Interviewer: The target is an HTH dtxR-type domain-containing protein from Thermoprotei.

Target sequence: MKAESSLGITELSDCEMKYILAIFELGGDSRPIKISDLSKHLNLALPTVSIMVRKLAKRGLTCVVKRGYVTLTGNGCVLARMLIHAHGILEHIFVKAGLTPNEACCIASRIQNKVPYTVIMELWEKMGKPLECPHGIPMVKKEGRVCPCNFCKD

Starting minibinder: MEKLTKDKLRVAILIAQHLLPEAKGKATKEQIIRAIILMFDALGDEELVKEVEDFKKKTSDSPSDEESKKQIIEFLEKMIKELEKALN

This is the structural model for those sequences.
Amino acid sequence: MKAESSLGITELSDCEMKYILAIFELGGDSRPIKISDLSKHLNLALPTVSIMVRKLAKRGLTCVVKRGYVTLTGNGCVLARMLIHAHGILEHIFVKAGLTPNEACCIASRIQNKVPYTVIMELWEKMGKPLECPHGIPMVKKEGRVCPCNFCKD
Amino acid sequence: MEKLTKDKLRVAILIAQHLLPEAKGKATKEQIIRAIILMFDALGDEELVKEVEDFKKKTSDSPSDEESKKQIIEFLEKMIKELEKALN
Repeated sequence: MKAESSLGITELSDCEMKYILAIFELGGDSRPIKISDLSKHLNLALPTVSIMVRKLAKRGLTCVVKRGYVTLTGNGCVLARMLIHAHGILEHIFVKAGLTPNEACCIASRIQNKVPYTVIMELWEKMGKPLECPHGIPMVKKEGRVCPCNFCKD
Repeated sequence: MEKLTKDKLRVAILIAQHLLPEAKGKATKEQIIRAIILMFDALGDEELVKEVEDFKKKTSDSPSDEESKKQIIEFLEKMIKELEKALN
């Protein structure tokens, strides 16, 4: 078990998850990104986004830099990758049940921060340790990418 | 359900809760049943799998899509309540 530190995906609210994944999607795991670009990506007012980015920074998940830029910390990147992995595994189960990939993706996006990662890892093994989600998007290690439905609530 | 951890029970409840809107929407009874069976089998709960299979048998002669939808919604609601009771 990772220490009982901030690395638990179930300790993220839905809102925190959306921000972490959005920053990751915009490349904020490897370089600072503009908070204004994050605001556009999330379709939220800039003051709202700025407040949440600073809250995440206080949790050690983001780093706010000069001139309105943000990046994910190492811990933020780990959580983003765990969320991506969780999403893809949950998708696989629902697709195997006969749901369309889009339906599976919608359910996964709603619960990926609510399933303990230890359970996700057990499910991954039972599913044969796939490396990509059913959409063919990498979900494991540094190749993992965010599925588009993580940013759609409807 | 001898060794099913509280974490796995919480996951079972979570899955059932999030399948409920799908059952009210586009998902068929058969798709929902299969999703539940696959998840509970993966979680290692044979008793829950048997309970779902019994439900499938009891309702296999449903004559309409409307009745099938009602049956699976009621089943999911009952299952959630029973699982929540087992968690406590």

Designer: All structures and binding effects here are computed rather than measured, and they could be wrong.

Interviewer: The binder's D41, in helix 2, only grazes the target's K126. Rate D41T as positive, negative or null for predicted affinity.

Designer: Negative, most likely. Threonine still grazes K126, while the binder's Q31 loses contact with the target's L99. Removing a negative charge near a lysine may cost some attraction, though so faint a contact explains little.

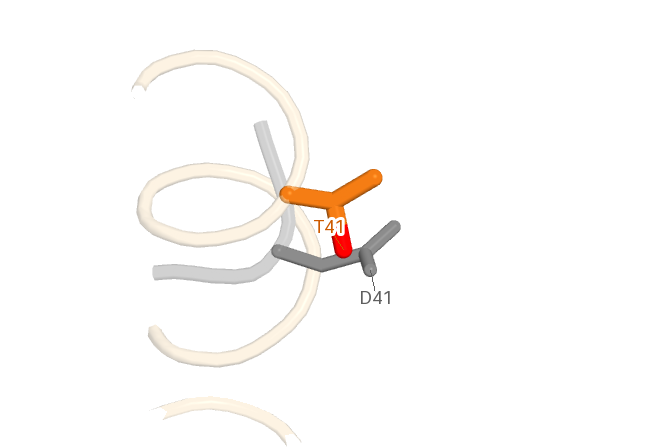
Close-up of D41T, with the old side chain gray and the new one orange; target residues, blue in these views, are too distant to be drawn here. The close-ups each come from a single predicted structure, whose polar contacts are dashed; a bond that most other predictions lack is treated as absent in the text.

Interviewer: In helix 1, the binder's L14 rests against the target's I111 and K114. In what direction, if any, would L14F move binding?

Designer: Sharply downward, by prediction. No reliable bound arrangement emerges. Phenylalanine is hydrophobic too, but its broad, rigid ring may not fit where leucine does.

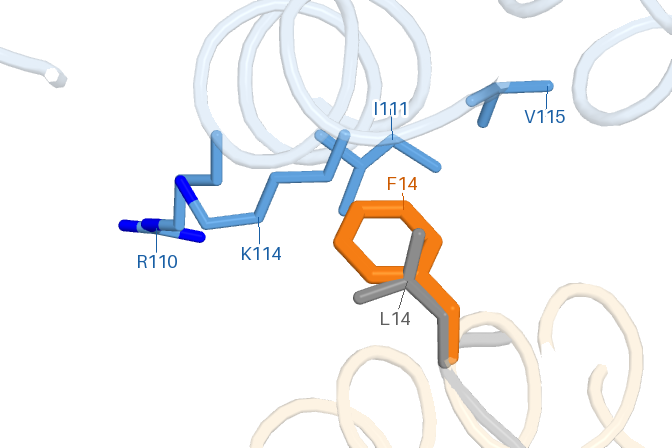
L14F laid onto the earlier design's pose, with target residues R110, I111, K114 and V115.

Interviewer: The binder's L38, in helix 2, lies against the target's K96 and A97. Is the L38D variant a stronger binder than the parent sequence?

Designer: No, it is predicted to be far weaker, and its placement on the target becomes uncertain. Despite the nearby lysine, this spot probably needs nonpolar packing, and burying aspartate's charge is costly.

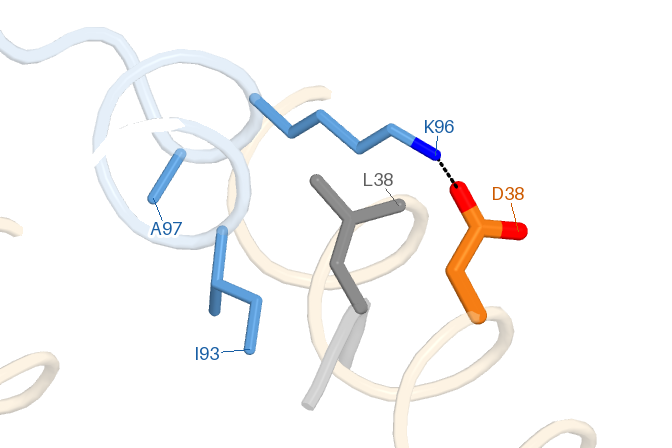
L38D with target residues I93, K96 and A97.

Interviewer: V11, in binder helix 1, meets the target's V115 and V119. Would V11I make the binder better?

Designer: Probably not; the prediction looks much worse, with no dependable docking. Isoleucine adds just one carbon, so I infer that the fit against those valines leaves little spare room.

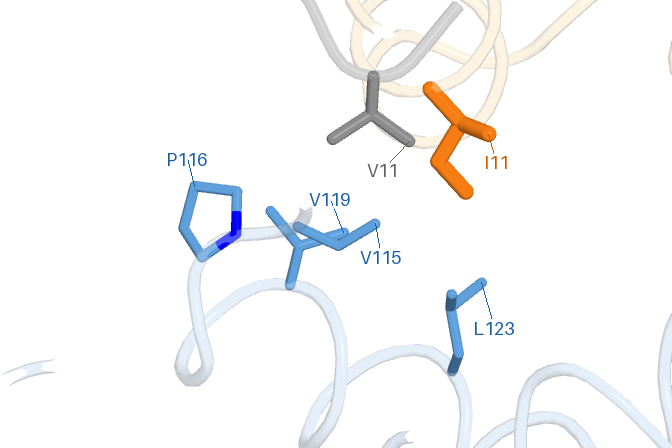
V11I with target residues V115, P116, V119 and L123.

Interviewer: In binder helix 2, Q31 touches the target's G98 and L99 and hydrogen-bonds to the G98 backbone. R34 touches A97 and hydrogen-bonds to the K96 backbone. My colleague thinks Q31L+R34N binds more poorly than the parent sequence. Is that true?

Designer: The prediction sides with your colleague. L31 keeps the packing, N34 only brushes A97, and both hydrogen bonds disappear. The binder's E22 also loses the target's I107 and its salt bridge to R110, and the binder's M39 loses L123. The missing hydrogen bonds are a plausible cause, but I cannot divide the blame between the substitutions.

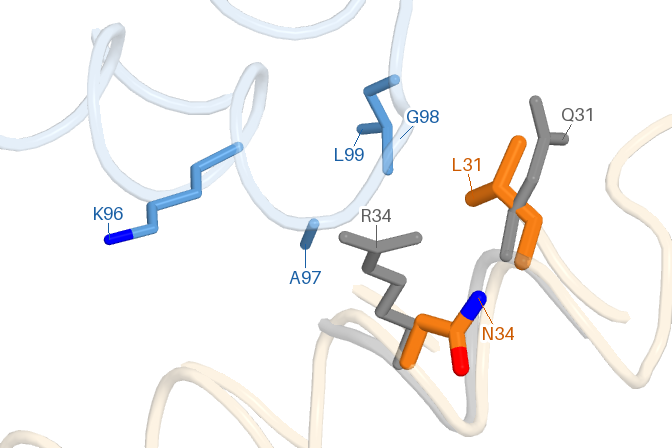
Q31L+R34N with target residues K96, A97, G98 and L99.

Interviewer: The binder's H18, in helix 1, sits against the target's R110 and I111. Does H18Y do anything to binding at all?

Designer: Yes, it is expected to weaken it greatly, and the complex cannot be modelled with confidence. Tyrosine may be too long for a site that suits histidine's compact, polar ring.

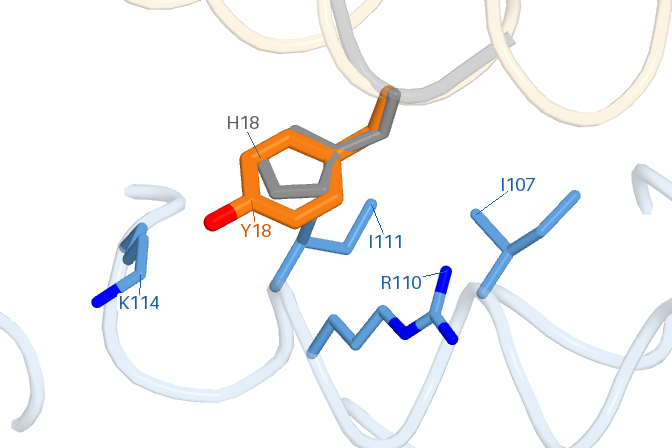
H18Y with target residues I107, R110, I111 and K114.

Interviewer: D7, early in binder helix 1, touches the target's P116. How would you rate D7N: positive, negative or null?

Designer: Strongly negative, most likely, with no trustworthy bound structure predicted. Asparagine keeps roughly the same shape, so the lost charge may matter, but a contact with proline does not explain why.

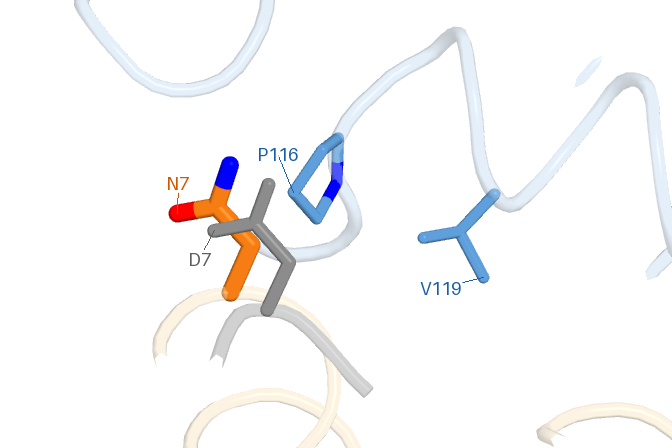
D7N with target residues P116 and V119.

Interviewer: Back to the binder's L14, against the target's I111 and K114. Which way, if any, would L14R move binding?

Designer: Far downward in the prediction, which finds no convincing placement. Arginine would bring a long, positive side chain beside hydrophobic I111 and positive K114, probably a poor match for both.

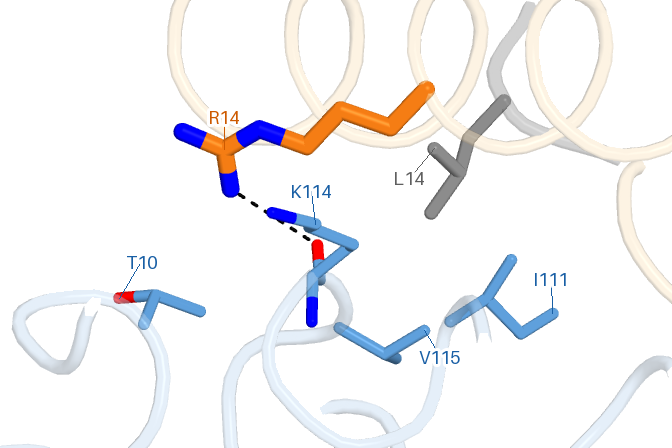
L14R with target residues T10, I111, K114 and V115.

Interviewer: In binder helix 1, K8 forms a salt bridge with the target's E122, and H18 contacts R110 and I111. Is K8R+H18M stronger than the parent sequence?

Designer: No, it is computed to be much weaker, and how it would dock is unclear. Arginine keeps the charge but changes its geometry, while methionine gives up the polar ring. Either or both could be responsible.

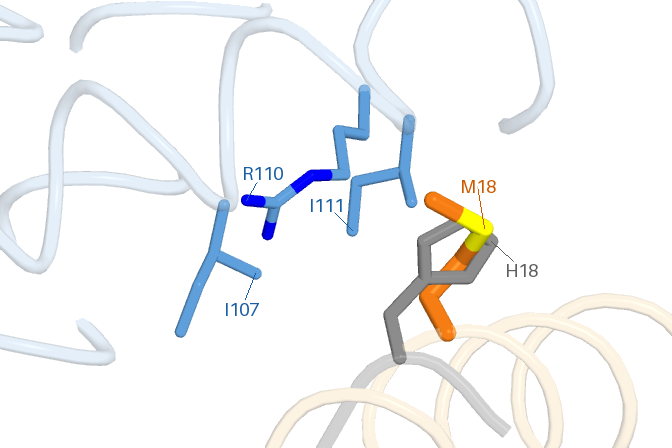
The H18M substitution with target residues I107, R110 and I111.

Interviewer: The binder's L43, in helix 2, only just reaches the target's V119 and L123. Would L43F improve the binder?

Designer: Probably, yes, and by a large predicted margin. Phenylalanine settles against both residues, although the binder's M39 loses contact with the target's I93 and L123. The larger ring seems to fill hydrophobic space that leucine leaves open. This variant becomes the parent sequence.

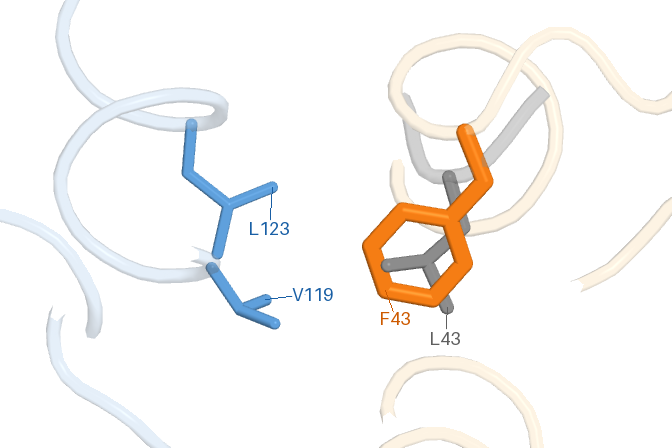
L43F with target residues V119 and L123.

Interviewer: In this parent, the binder's L14 still meets the target's I111 and K114, while R34 touches A97 and now hydrogen-bonds to that residue's backbone. Is my colleague right that L14F+R34Y binds more poorly?

Designer: Yes, far more poorly according to the prediction, which yields no credible complex. L14F alone has the same effect in the starting design, so it may be enough here, and we learn little about tyrosine at 34.

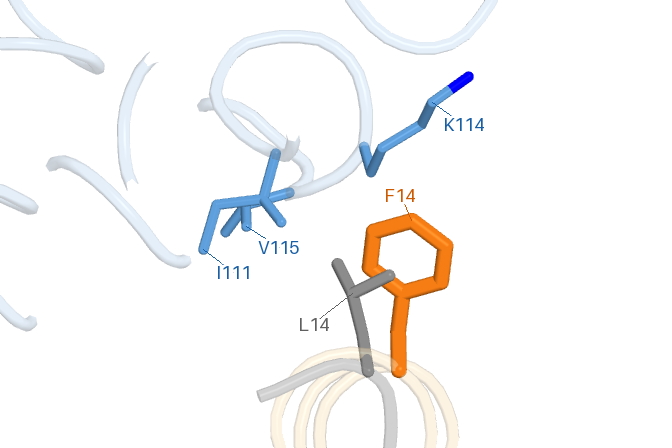
The L14F substitution with target residues I111, K114 and V115.

Interviewer: F75, in binder helix 4, has no steady contact with the target. Does F75Y affect binding at all?

Designer: Yes, it strengthens predicted binding. Tyrosine makes no lasting contact either, so the interface does not explain the gain. The added hydroxyl might influence how the binder's own helices sit, but that is a guess. F75Y joins L43F in the parent sequence.

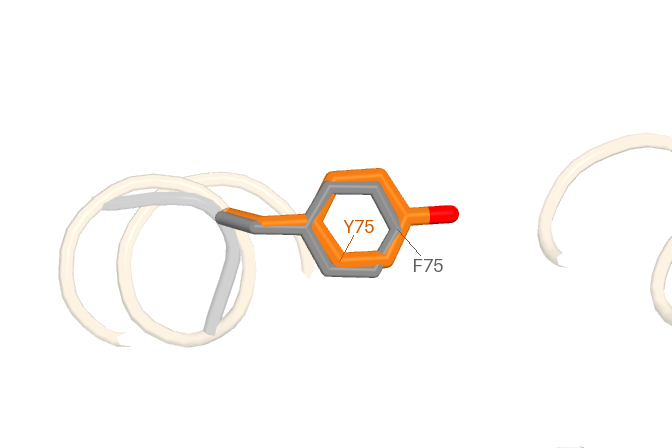
F75Y, with no target residue near enough to be drawn.

Interviewer: The binder's K8 pairs with the target's E122, and F43 now rests mainly on V119. Rate K8I+F43H as positive, negative or null.

Designer: Very negative, going by the prediction. I8 touches V119 but gives up the salt bridge, and H43 turns to E122, touching and hydrogen-bonding to it. The binder's L19 trades the target's F94 for I107, M39 regains L123, and Q31 loses its packing against G98. The new hydrogen bond probably cannot repay the loss of both a charge pair and a hydrophobic ring, though neither substitution is isolated.

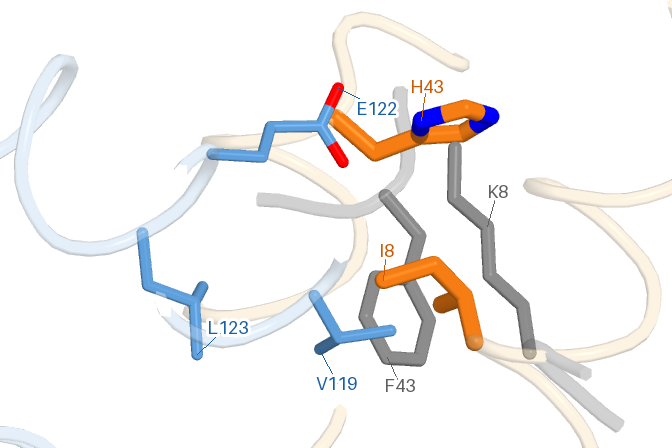
K8I+F43H with target residues V119, E122 and L123.

Interviewer: What about L14Q, replacing the binder leucine that contacts the target's I111 and K114? In what direction would binding move?

Designer: Steeply downward, the prediction says, with no well-defined binding position. Glutamine is near leucine's size but polar. Taken with phenylalanine and arginine, this suggests that the site needs both leucine's shape and its hydrophobicity.

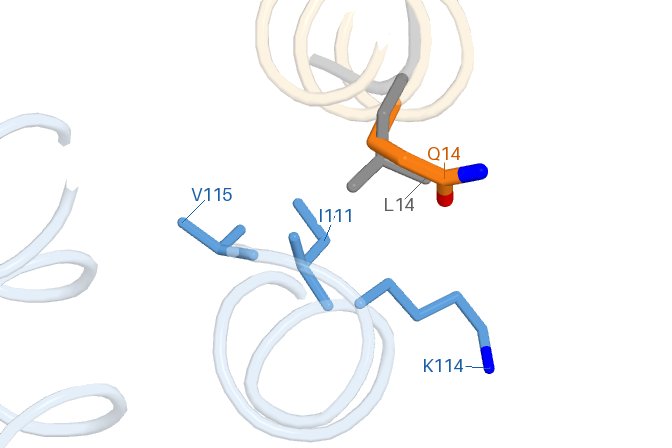
L14Q with target residues I111, K114 and V115.

Interviewer: The binder's R34 lies against the target's A97 and hydrogen-bonds to its backbone. Is R34Q a stronger binder than the parent sequence?

Designer: No, much weaker, as modelled. Glutamine merely skims K96, losing both interactions with A97. Like asparagine earlier, it is probably too short to do arginine's job of lying along the end of this target helix and reaching its backbone.

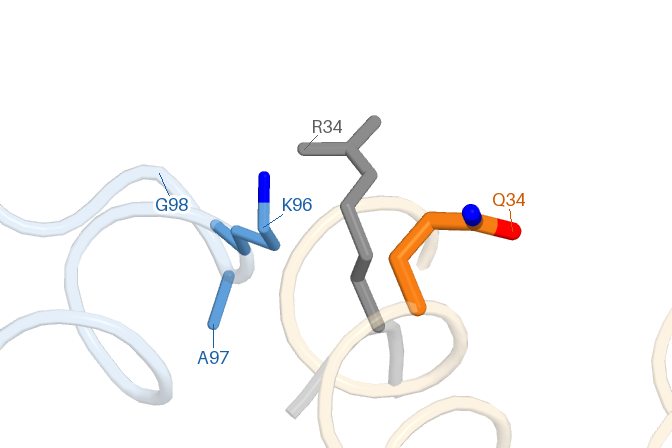
R34Q with target residues K96, A97 and G98.

Interviewer: In binder helix 2, L38 contacts the target's K96 and A97, and A42 contacts K126. Would L38I+A42L make the binder better?

Designer: Probably, yes; predicted binding improves. I38 keeps the same partners. L42 reaches I93, L123, K126 and M127, and its backbone hydrogen-bonds to K126. One possible cost is that the binder's K8 now lies near the like-charged K126. Filling the hydrophobic patch at 42 is a plausible explanation, but neither substitution appears alone, so they share the credit. Both enter the parent sequence.

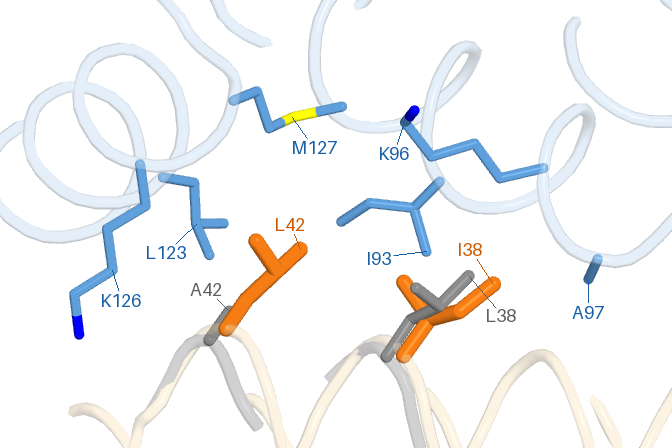
L38I+A42L with target residues I93, K96, A97, L123, K126 and M127.

Interviewer: The binder's A35, also in helix 2, makes only glancing contact with the target's A97. My colleague expects A35I to bind more poorly than the parent sequence. What is your opinion?

Designer: The prediction agrees with your colleague. Isoleucine reaches F94, A97 and L99, but the binder's I15 and L19 both lose F94, and Q31 loses its hydrogen bond to the G98 backbone. The added bulk seems to displace contacts worth more than those it makes.

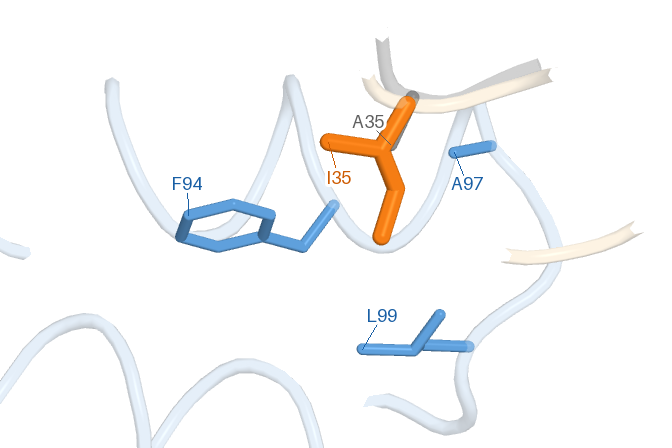
A35I with target residues F94, A97 and L99.

Interviewer: The binder's Q31 touches the target's G98 and L99 and hydrogen-bonds to the G98 backbone. Does Q31F change binding?

Designer: Yes, predicted binding weakens greatly. The ring lies against A97 and L99 but cannot make the hydrogen bond. The binder's H18 also loses the target's R110, and L19 loses F94. As with leucine here, a nonpolar side chain gives up a polar anchor, and the ring's bulk may also shift helix 1.

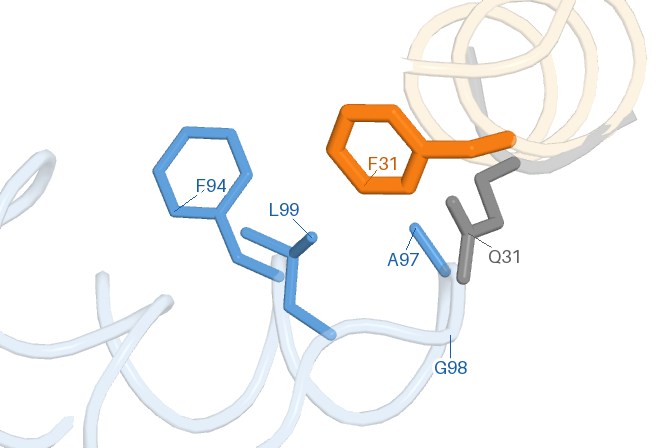
Q31F with target residues F94, A97, G98 and L99.

Interviewer: Which design comes out best overall?

Designer: The one carrying L38I+A42L+L43F+F75Y. It is predicted to bind far better than the starting design, with a confidently modelled interface.

Final sequence: MEKLTKDKLRVAILIAQHLLPEAKGKATKEQIIRAIIIMFDLFGDEELVKEVEDFKKKTSDSPSDEESKKQIIEYLEKMIKELEKALN

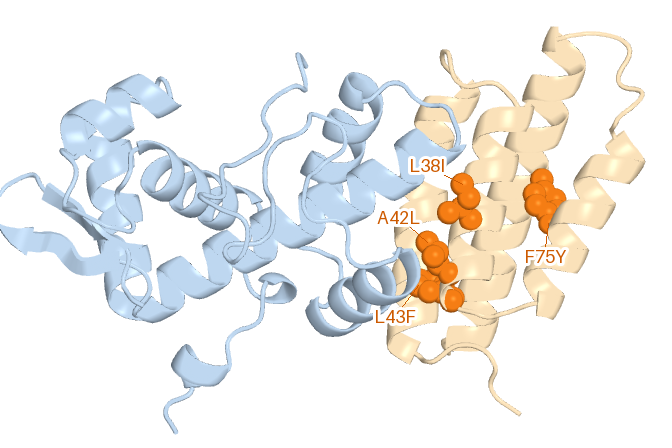
The final complex, with the target pale blue, the binder pale orange and the side chains that differ from the start as orange spheres.

Interviewer: What does this target want from a binder?

Designer: The predictions favor a closely fitted hydrophobic core with polar anchors around it. On binder helix 1, that means a small valine at 11 against the target's V115 and V119, leucine at 14 against I111 and K114, and histidine at 18 against R110 and I111. The binder's I15 and L19 cover the target's F94, while K8 and E22 form salt bridges with the target's E122 and R110.

On binder helix 2, they favor Q31 and R34, which hydrogen-bond to the target's backbone at G98 and A97, a small residue at 35 and an aliphatic one at 38. The room for larger hydrophobic side chains appears to lie near the target's L123, where the binder's F43 sits beside L42, which arrives together with I38. They also favor the binder's D7, D41 and Y75, for reasons the contacts leave unclear.

The changes they disfavor are extra bulk at binder positions 11, 14, 18 and 35, polar or charged side chains at 14, an acid at 38, and replacements at 31 or 34 that give up the hydrogen bonds to the target's backbone.